# A nanobody against bacterial acylphosphatase

The target is a bacterial acylphosphatase, a small enzyme that hydrolyses acyl phosphates.

Target sequence: MPTIATRRYLISGMVQGVGFRWFTQAEGNRLGVSGWVRNLPSGQVEAVARGTASQLDAFESMLRQGPDGAFVTDLHFSENSDDLTGLTSFEIRS

The site spans the strand and loop from Gly13 to Val18, the turn from Pro41 to Gly43, and the stretch from Gln65 to Thr73, which runs from a helix through a loop into a strand.

The binder is a 125-residue nanobody, numbered sequentially rather than by an antibody scheme.

Starting sequence: EVQLVESGGGLVQPGGSLRLSCAASGVTGSVLAMGWFRQAPGKGREFVATHIIKNGNSRTNYADSVKGRFTISRDNAGNSVYLQMNSLRAEDTAVYYCLFVIRDRRSGGKPVMYWGQGTQVTVSS

Structure prediction before any mutation:
């Protein structure tokens, strides 16, 4: 049984107001990753994602690329113990 | 240090036009992207138009609310970006900010985002 992990991503750059949250939701759902994404007051995008390491690695690769209207200048993640139990899809939050 | 100077804002009637300019000085490396964002009173900062340079190609993107009315362009001879705004509406009233993403030697090869100070655009009869 593959190990399930939760990661918290902080994405910096030209990432707000450029369709990044919609892109993240679409890619999360396509990859079978559950979690959520939101804009931060800092100008960063925050995503919390749950899946296998393989799913999360693919998810991270898509976040680094971003949608056509975005330019990612930095991405950090940490392993996270947040409980995403019950969440079966990828959502946009405010 | 990289500095961005916006100009061209002002007061205009609905249906009017304005052209915003933004000049970057102190650039010692590659400009990877440039664009315009805006912030209306009481609202968050919103994407207007971007011009991204990847692998020798460029892509231009517009917010749906401005497509067909606004045009982003750049000066190939210099580090300047422009926003031609036609058919202006009251809802276009905002402070407009230019931005550049630049990779230079001082950043260790890492892209860094620079914002201008903003220029006010007011669309009112």
């Amino acid at each position: 049984m593959p190990t399930i992990a939760t990661r918290r991503y902080l994405i910096s750059g030209m990432v707000q107001g450029v369709g990044f949250r919609w892109f993240t939701q679409a890619e999360g759902n396509r990859l079978g990753v559950s979690g959520w994404v939101r804009n931060l007051p800092s100008g960063q995008v925050e995503a919390v994602a749950r899946g296998t390491a393989s799913q999360l690695d693919a998810f991270e690769s898509m976040l680094r690329q971003g949608p056509d209207g975005a330019f990612v200048t930095d991405l950090h993640f940490s392993e996270n113990s947040d409980d995403l139990t019950g969440l079966t899809s990828f959502e946009i939050r405010s | 240090e990289v500095q961005l100077v916006e100009s061209g804002g002002g007061l205009v009637q609905p249906g009017g036009s304005l052209r915003l300019s933004c000049a970057a000085s102190g650039v010692t490396g590659s400009v990877l992207a440039m664009g315009w964002f805006r912030q209306a009173p009481g609202k968050g900062r919103e994407f207007v138009a971007t011009h991204i340079i990847k692998n020798g190609n460029s892509r231009t993107n517009y917010a749906d609310s401005v497509k067909g009315r606004f045009t982003i362009s750049r000066d190939n001879a210099g580090n300047s970006v422009y926003l031609q705004m036609n058919s202006l509406r009251a809802e276009d009233t905002a402070v407009y900010y230019c931005l550049f993403v630049i990779r230079d030697r001082r950043s260790g090869g890492k892209p860094v985002m620079y914002w201008g100070q903003g220029t006010q655009v007011t669309v009112s009869s």

All structures and binding effects described here are computed, not measured in a laboratory. Each mutant is compared with the parent sequence, meaning the best design so far. Mutations always refer to the nanobody, which initially has no reliable placement on the enzyme.

## The three CDR loops

The first mutant combines Lys54Tyr in CDR2 with Lys110Leu in CDR3; neither lysine has assignable contacts yet. Predicted affinity turns out lower. The complex remains ill-defined, so contacts cannot explain the loss, and both lysines stay.

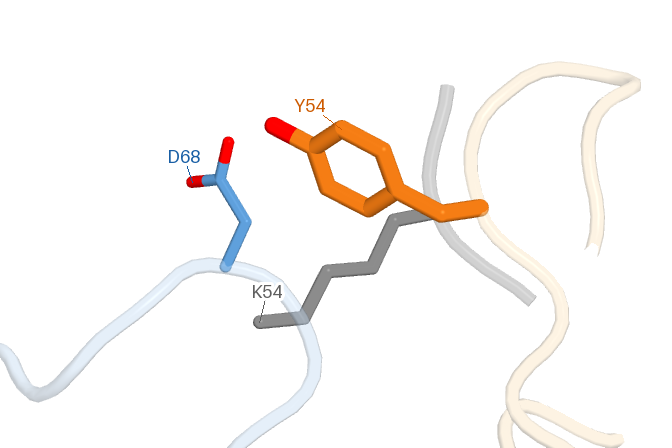
Lys54Tyr near target Asp68, with the old binder laid onto the new pose; close-ups show old side chains in gray, new ones in orange and target residues in blue. Only one of the repeated predictions is pictured each time, with dashes for its possible hydrogen bonds; a bond that most other predictions lack is treated as absent in the text.

Leu99Gln puts a polar amide in place of a CDR3 leucine with no known partner. The prediction suggests little effect on affinity. Gln99 rests against target Met14, but this brings no clear advantage, and leucine is retained.

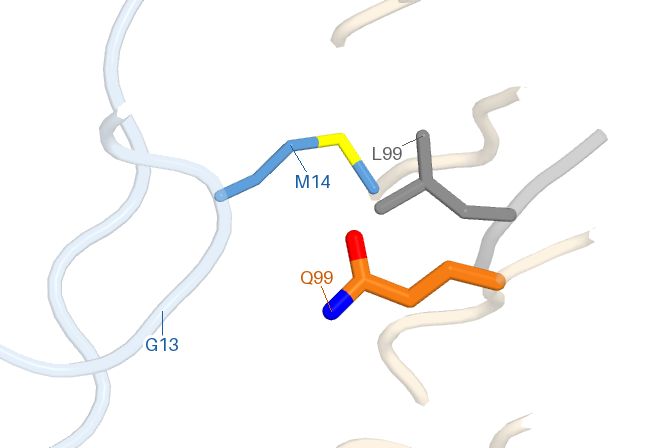
Leu99Gln with target Gly13 and Met14.

Ser30Arg adds a long, positive side chain to CDR1, again where contacts are unknown. It seems not to matter for predicted binding. The nanobody's position is still uncertain, and the mutation is set aside.

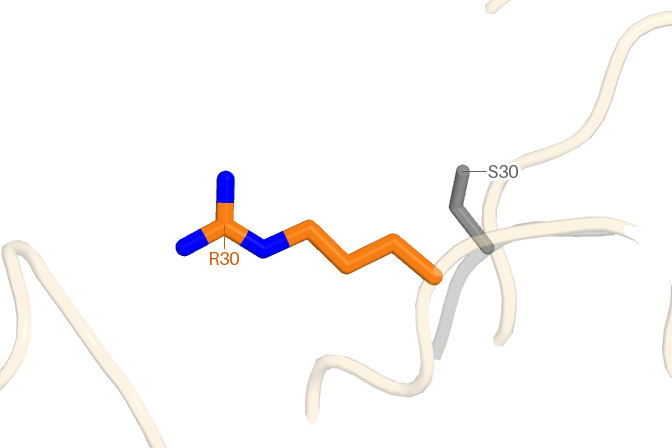
Ser30Arg, with no target residue close enough to be drawn.

Ile52Val removes a methylene group from a CDR2 residue with no established contacts. Predicted affinity turns out higher, and this mutant becomes the parent sequence. The nanobody now adopts a defined position, with Val52 grazing target Met14 and Asp68 through Phe71. The smaller side chain may let CDR2 settle against this loop while keeping its hydrophobic character.

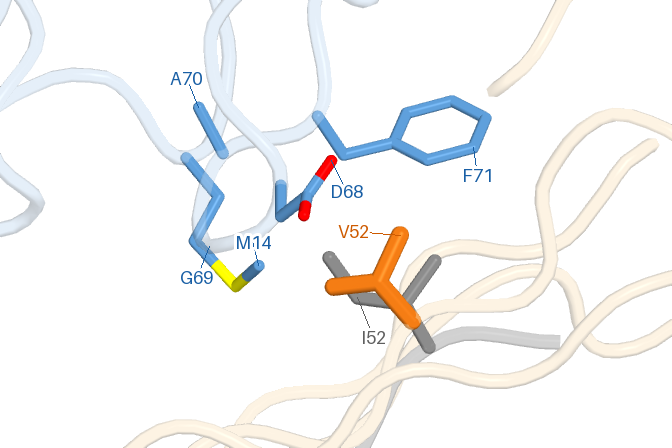
Ile52Val with target Met14 and Asp68 through Phe71.

## Around target Met14, Asp68 and Phe71

The next mutant carries Ala33Gly, Arg59Met, Lys110Arg and Met113Gln. In the parent sequence, Ala33 lies against target Phe71, Arg59 forms a salt bridge with Asp68, Lys110 brushes Asp74, and Met113 covers Gly13 and Met14. The prediction points to a loss of affinity, and the mutant is dropped. Its placement is unreliable. Methionine cannot form the salt bridge and glutamine offers less nonpolar surface, but no single mutation can be blamed.

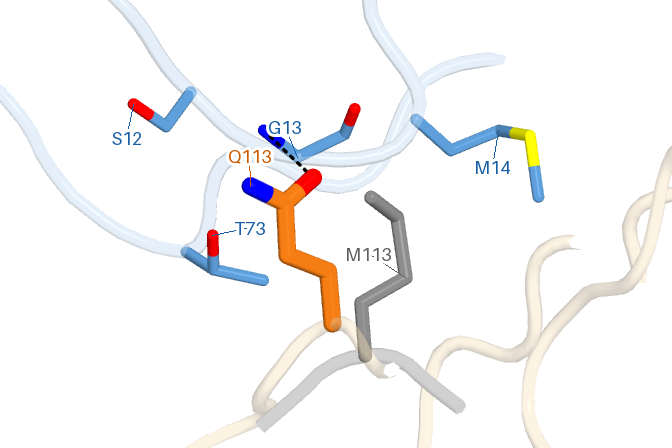
Met113Gln with target Ser12, Gly13, Met14 and Thr73.

Leu32Gly, Lys54Gly, Arg59Lys and Pro111Glu come together. Leu32 meets target Phe71, Pro111 meets Phe71 and Thr73, and Arg59 pairs with Asp68. Lys54 hydrogen-bonds to the backbone of target Gln65, Pro67 and Ala70. The combination seems to hurt predicted binding severely and is rejected. No defined complex remains. Position 59 keeps its charge, so plausible causes include the lost Lys54 hydrogen bonds and poorer hydrophobic cover for Phe71.

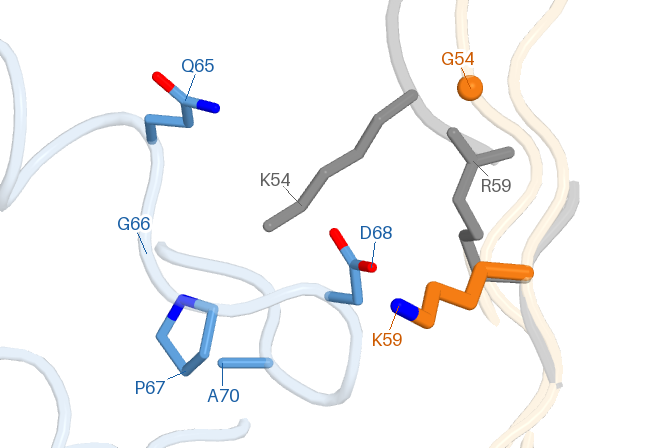
Lys54Gly and Arg59Lys near target Gln65 through Asp68 and Ala70, with the mutant laid onto the earlier design's pose.

Another mutant joins Leu32Lys, Val52Thr, Arg59Tyr and Leu99Phe. The original residues touch, respectively, target Phe71, the loop around Gly69, Asp68 and Met14. Predicted affinity turns out much lower, so the parent sequence stands. The nanobody again lacks a dependable position. A charge beside Phe71, a hydroxyl at 52, the missing salt bridge or extra bulk at Met14 could each contribute.

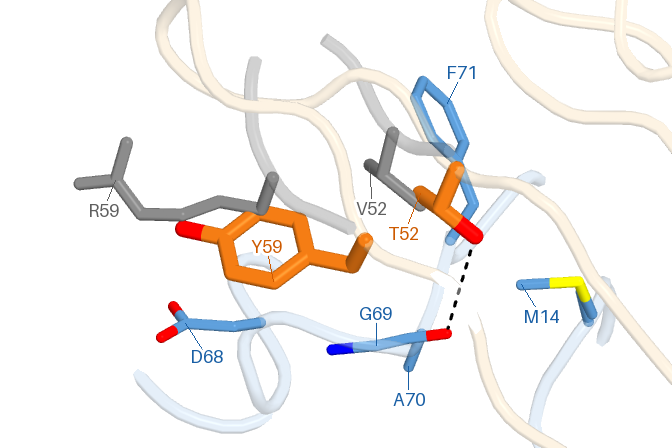
Val52Thr and Arg59Tyr with target Met14 and Asp68 through Phe71.

Met113Thr alters only the CDR3 residue lying over target Gly13 and Met14. The prediction indicates weaker binding, and methionine stays. This change alone leaves the complex ill-defined, suggesting that short, polar threonine cannot supply the hydrophobic reach needed here.

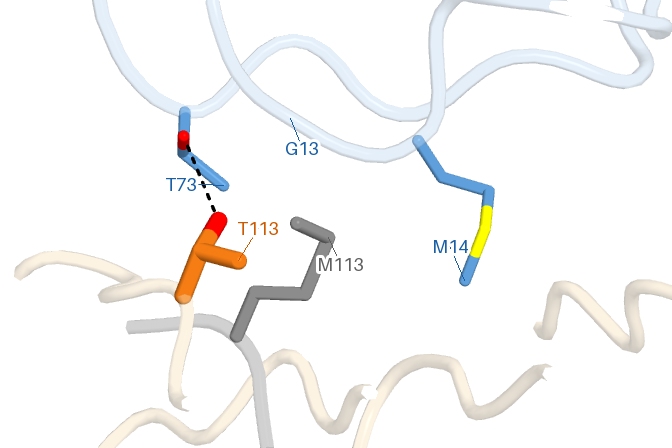
Met113Thr with target Gly13, Met14 and Thr73.

## CDR2 and the CDR3 face at target Thr73

Thr50Ser, Ser107Leu, Pro111Leu and Met113Leu are introduced together. Thr50 touches target Met14, while Ser107 has no lasting partner. Pro111 lies on Phe71 and Thr73, and Met113 on Gly13 and Met14. The set seems to help predicted binding greatly, and all four mutations enter the parent sequence.

Ser50 and Leu111 keep their predecessors' partners, Leu107 still has none, and Leu113 now spans target Gly13 and Thr73. The framework contacts shift too. Nanobody Phe37 and Phe47 leave target Met14 and Val18, respectively, for Gln16, and nanobody Arg45 gains a hydrogen bond between its backbone and that of target Pro41. The leucines at 111 and 113 may fit the strand surface better, although credit belongs to the whole set.

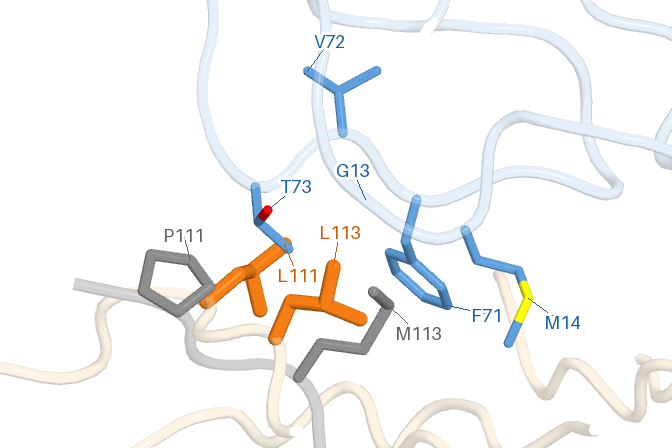
Pro111Leu and Met113Leu with target Gly13, Met14 and Phe71 through Thr73.

Asn57Ile and Ser58Ala replace polar CDR2 residues that make no persistent contact with the enzyme. Predicted affinity turns out higher, and both are carried forward. Neither new residue engages the target steadily, so the contacts do not explain the gain. An effect on loop shape is possible.

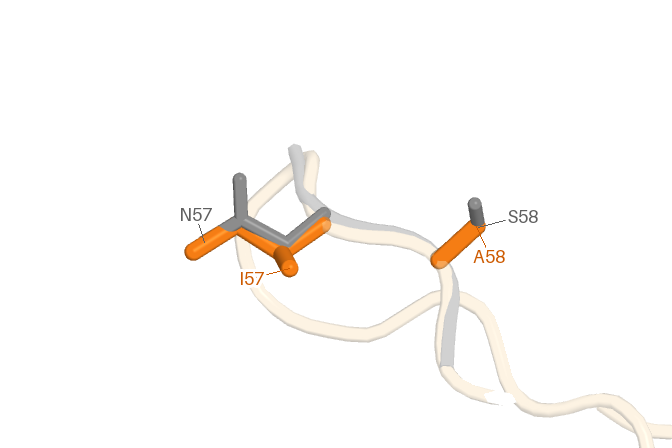
Asn57Ile and Ser58Ala, with no target residue close enough to be drawn.

Val101Pro changes a CDR3 residue seated on target Phe71 and Thr73. The prediction signals a large affinity loss, and valine is kept. Pro101 retains both partners and adds Met14, while nanobody Ala33 gains target Phe71 and Asn61 gains Val18. However, nanobody Phe37 loses target Gln16, Ser50 loses Met14, and Val52 loses Gly69. Proline restricts the backbone and lacks an amide hydrogen, so it may distort CDR3 and shift the whole interface. New contacts need not mean a better fit.

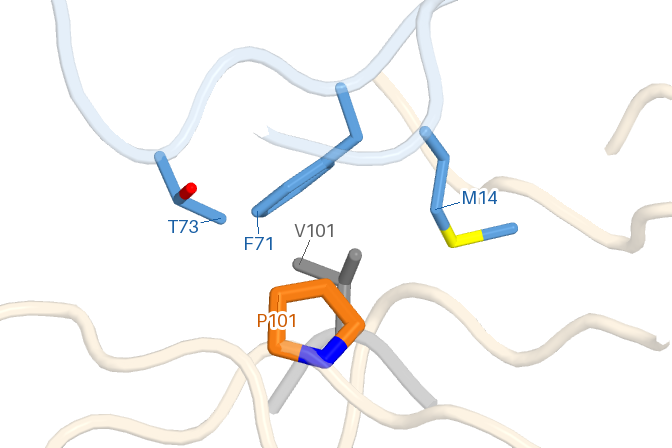
Val101Pro with target Met14, Phe71 and Thr73.

Leu111Asp places a carboxylate where leucine covers target Phe71 and Thr73. It seems to hurt predicted binding and is not kept. Asp111 only skims these residues. Proline and leucine both pack here, which suggests that the patch prefers nonpolar carbon to a charge that is costly to pull out of water.

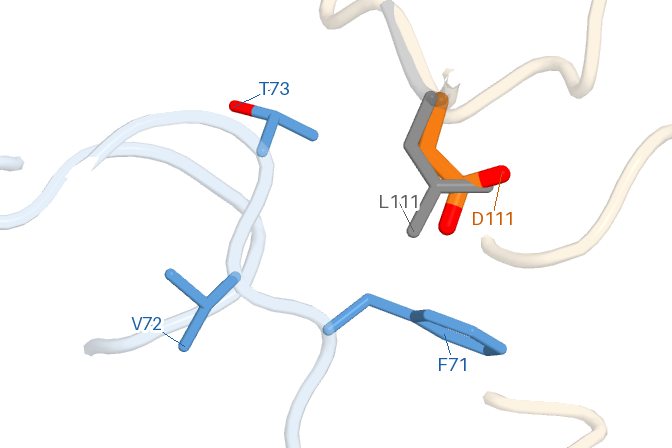
Leu111Asp with target Phe71, Val72 and Thr73.

## Target Met14 and the Gly69 loop

Met34Phe, Gly35Pro, Ser50Asp and Val52Ile form the next mutant. Met34 and Gly35 lightly touch target Met14, Ser50 sits against it, and Val52 rests on Gly69 and Phe71. Predicted affinity turns out far lower, and the mutant is discarded. The nanobody cannot be placed reliably. Restoring isoleucine reverses an earlier gain, but added bulk, a constrained backbone or a charge beside Met14 may also contribute.

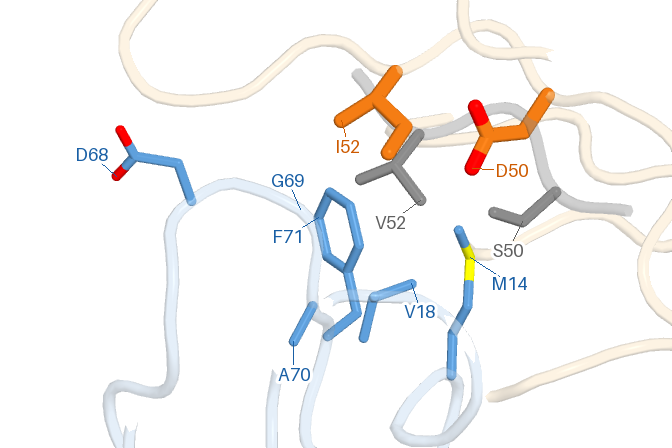
Val52Ile and Ser50Asp with target Met14, Val18 and Asp68 through Phe71.

Asn55Glu adds negative charge at a CDR2 position with no regular target partner. The prediction points to lower affinity, so asparagine stays. Glu55 also makes no steady contact. Repulsion from nearby target Asp68 is conceivable, but the contacts do not establish a cause.

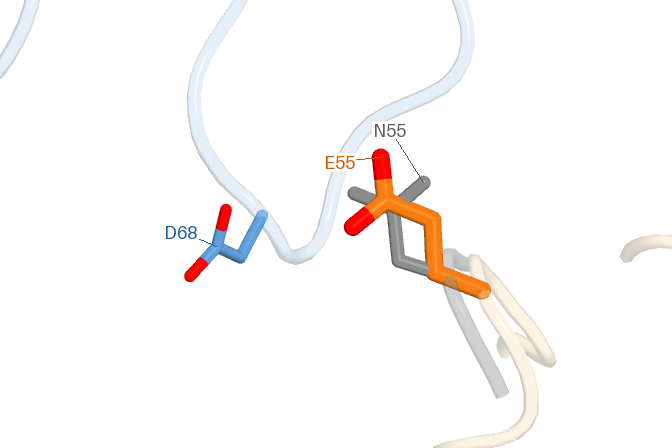
Asn55Glu near target Asp68.

Leu99Gln returns alongside Val101Tyr. Leu99 lies on target Met14, and Val101 on Phe71 and Thr73. The pair seems to damage predicted binding badly and is rejected. The complex loses definition. Gln99 made little difference earlier, which casts suspicion on the bulky tyrosine, although that comparison used a different parent sequence with no settled position.

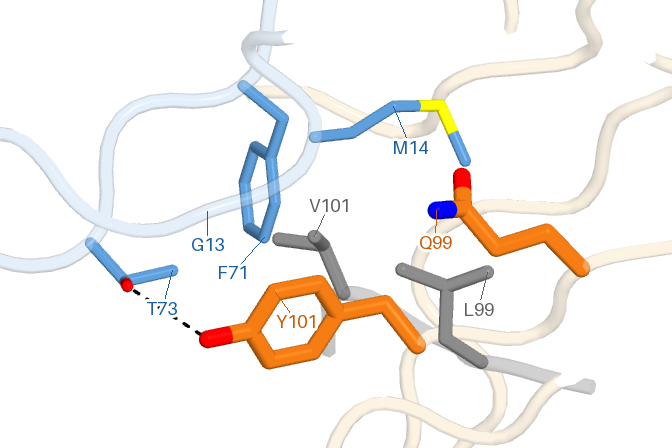
Val101Tyr and Leu99Gln with target Gly13, Met14, Phe71 and Thr73.

Val52Asn and Asn55Thr change the valine on target Gly69 and Phe71 and the asparagine that lacks a steady partner. Predicted affinity turns out much lower, and neither is kept. No trustworthy placement remains. A polar amide against Phe71 is the likelier cause, but the two effects are not separated.

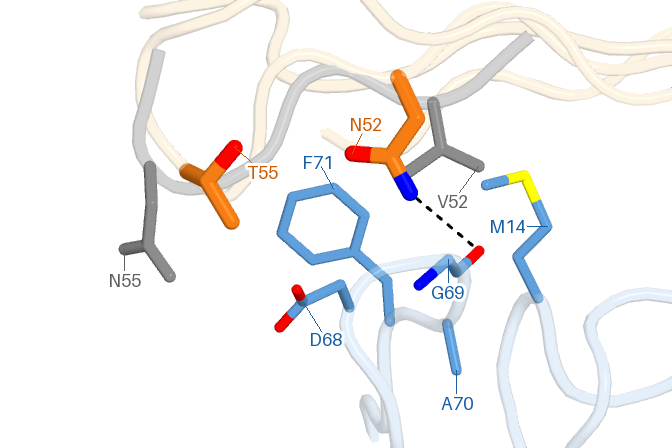
Val52Asn and Asn55Thr with target Met14 and Asp68 through Phe71.

## The interface as a whole

The best design carries Thr50Ser, Ile52Val, Asn57Ile, Ser58Ala, Ser107Leu, Pro111Leu and Met113Leu. It is predicted to bind far better than the starting nanobody, with moderate confidence in the modelled interface.

Final sequence: EVQLVESGGGLVQPGGSLRLSCAASGVTGSVLAMGWFRQAPGKGREFVASHVIKNGIARTNYADSVKGRFTISRDNAGNSVYLQMNSLRAEDTAVYYCLFVIRDRRLGGKLVLYWGQGTQVTVSS

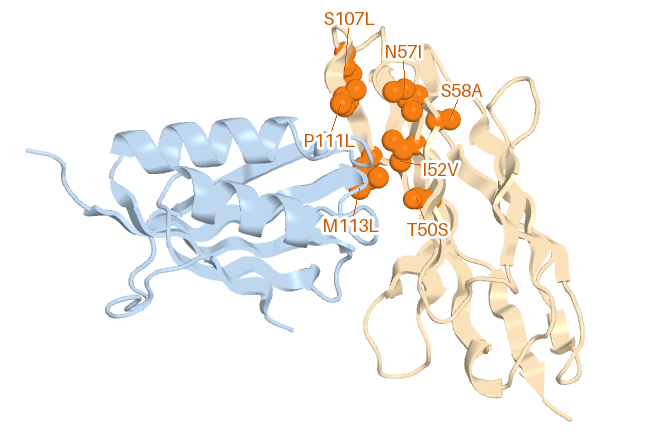
The final complex, with the target in pale blue, the binder in pale orange and side chains that differ from the start as orange spheres.

The predictions favor aliphatic cover for the target's Phe71 and Thr73. Nanobody Leu32 and Val52 meet Phe71, Val101 and Leu111 meet both, and Leu113 bridges Thr73 and Gly13. Target Met14 is surrounded by small Ala33 and Ser50 together with Leu99, while framework Phe37 and Phe47 lie against target Gln16.

At the target's Asp68 loop, the favored design presents positive side chains: Lys54 for backbone hydrogen bonds and Arg59 for the salt bridge. Their individual importance remains an inference, since neither is mutated alone.

The clearest predicted liabilities are isoleucine in place of valine at 52, proline at 101, aspartate at 111, threonine at 113 and glutamate at 55. The combined mutants also caution, less firmly, against polar residues at 52, charges beside target Met14 or Phe71, and large aromatics at 99 or 101.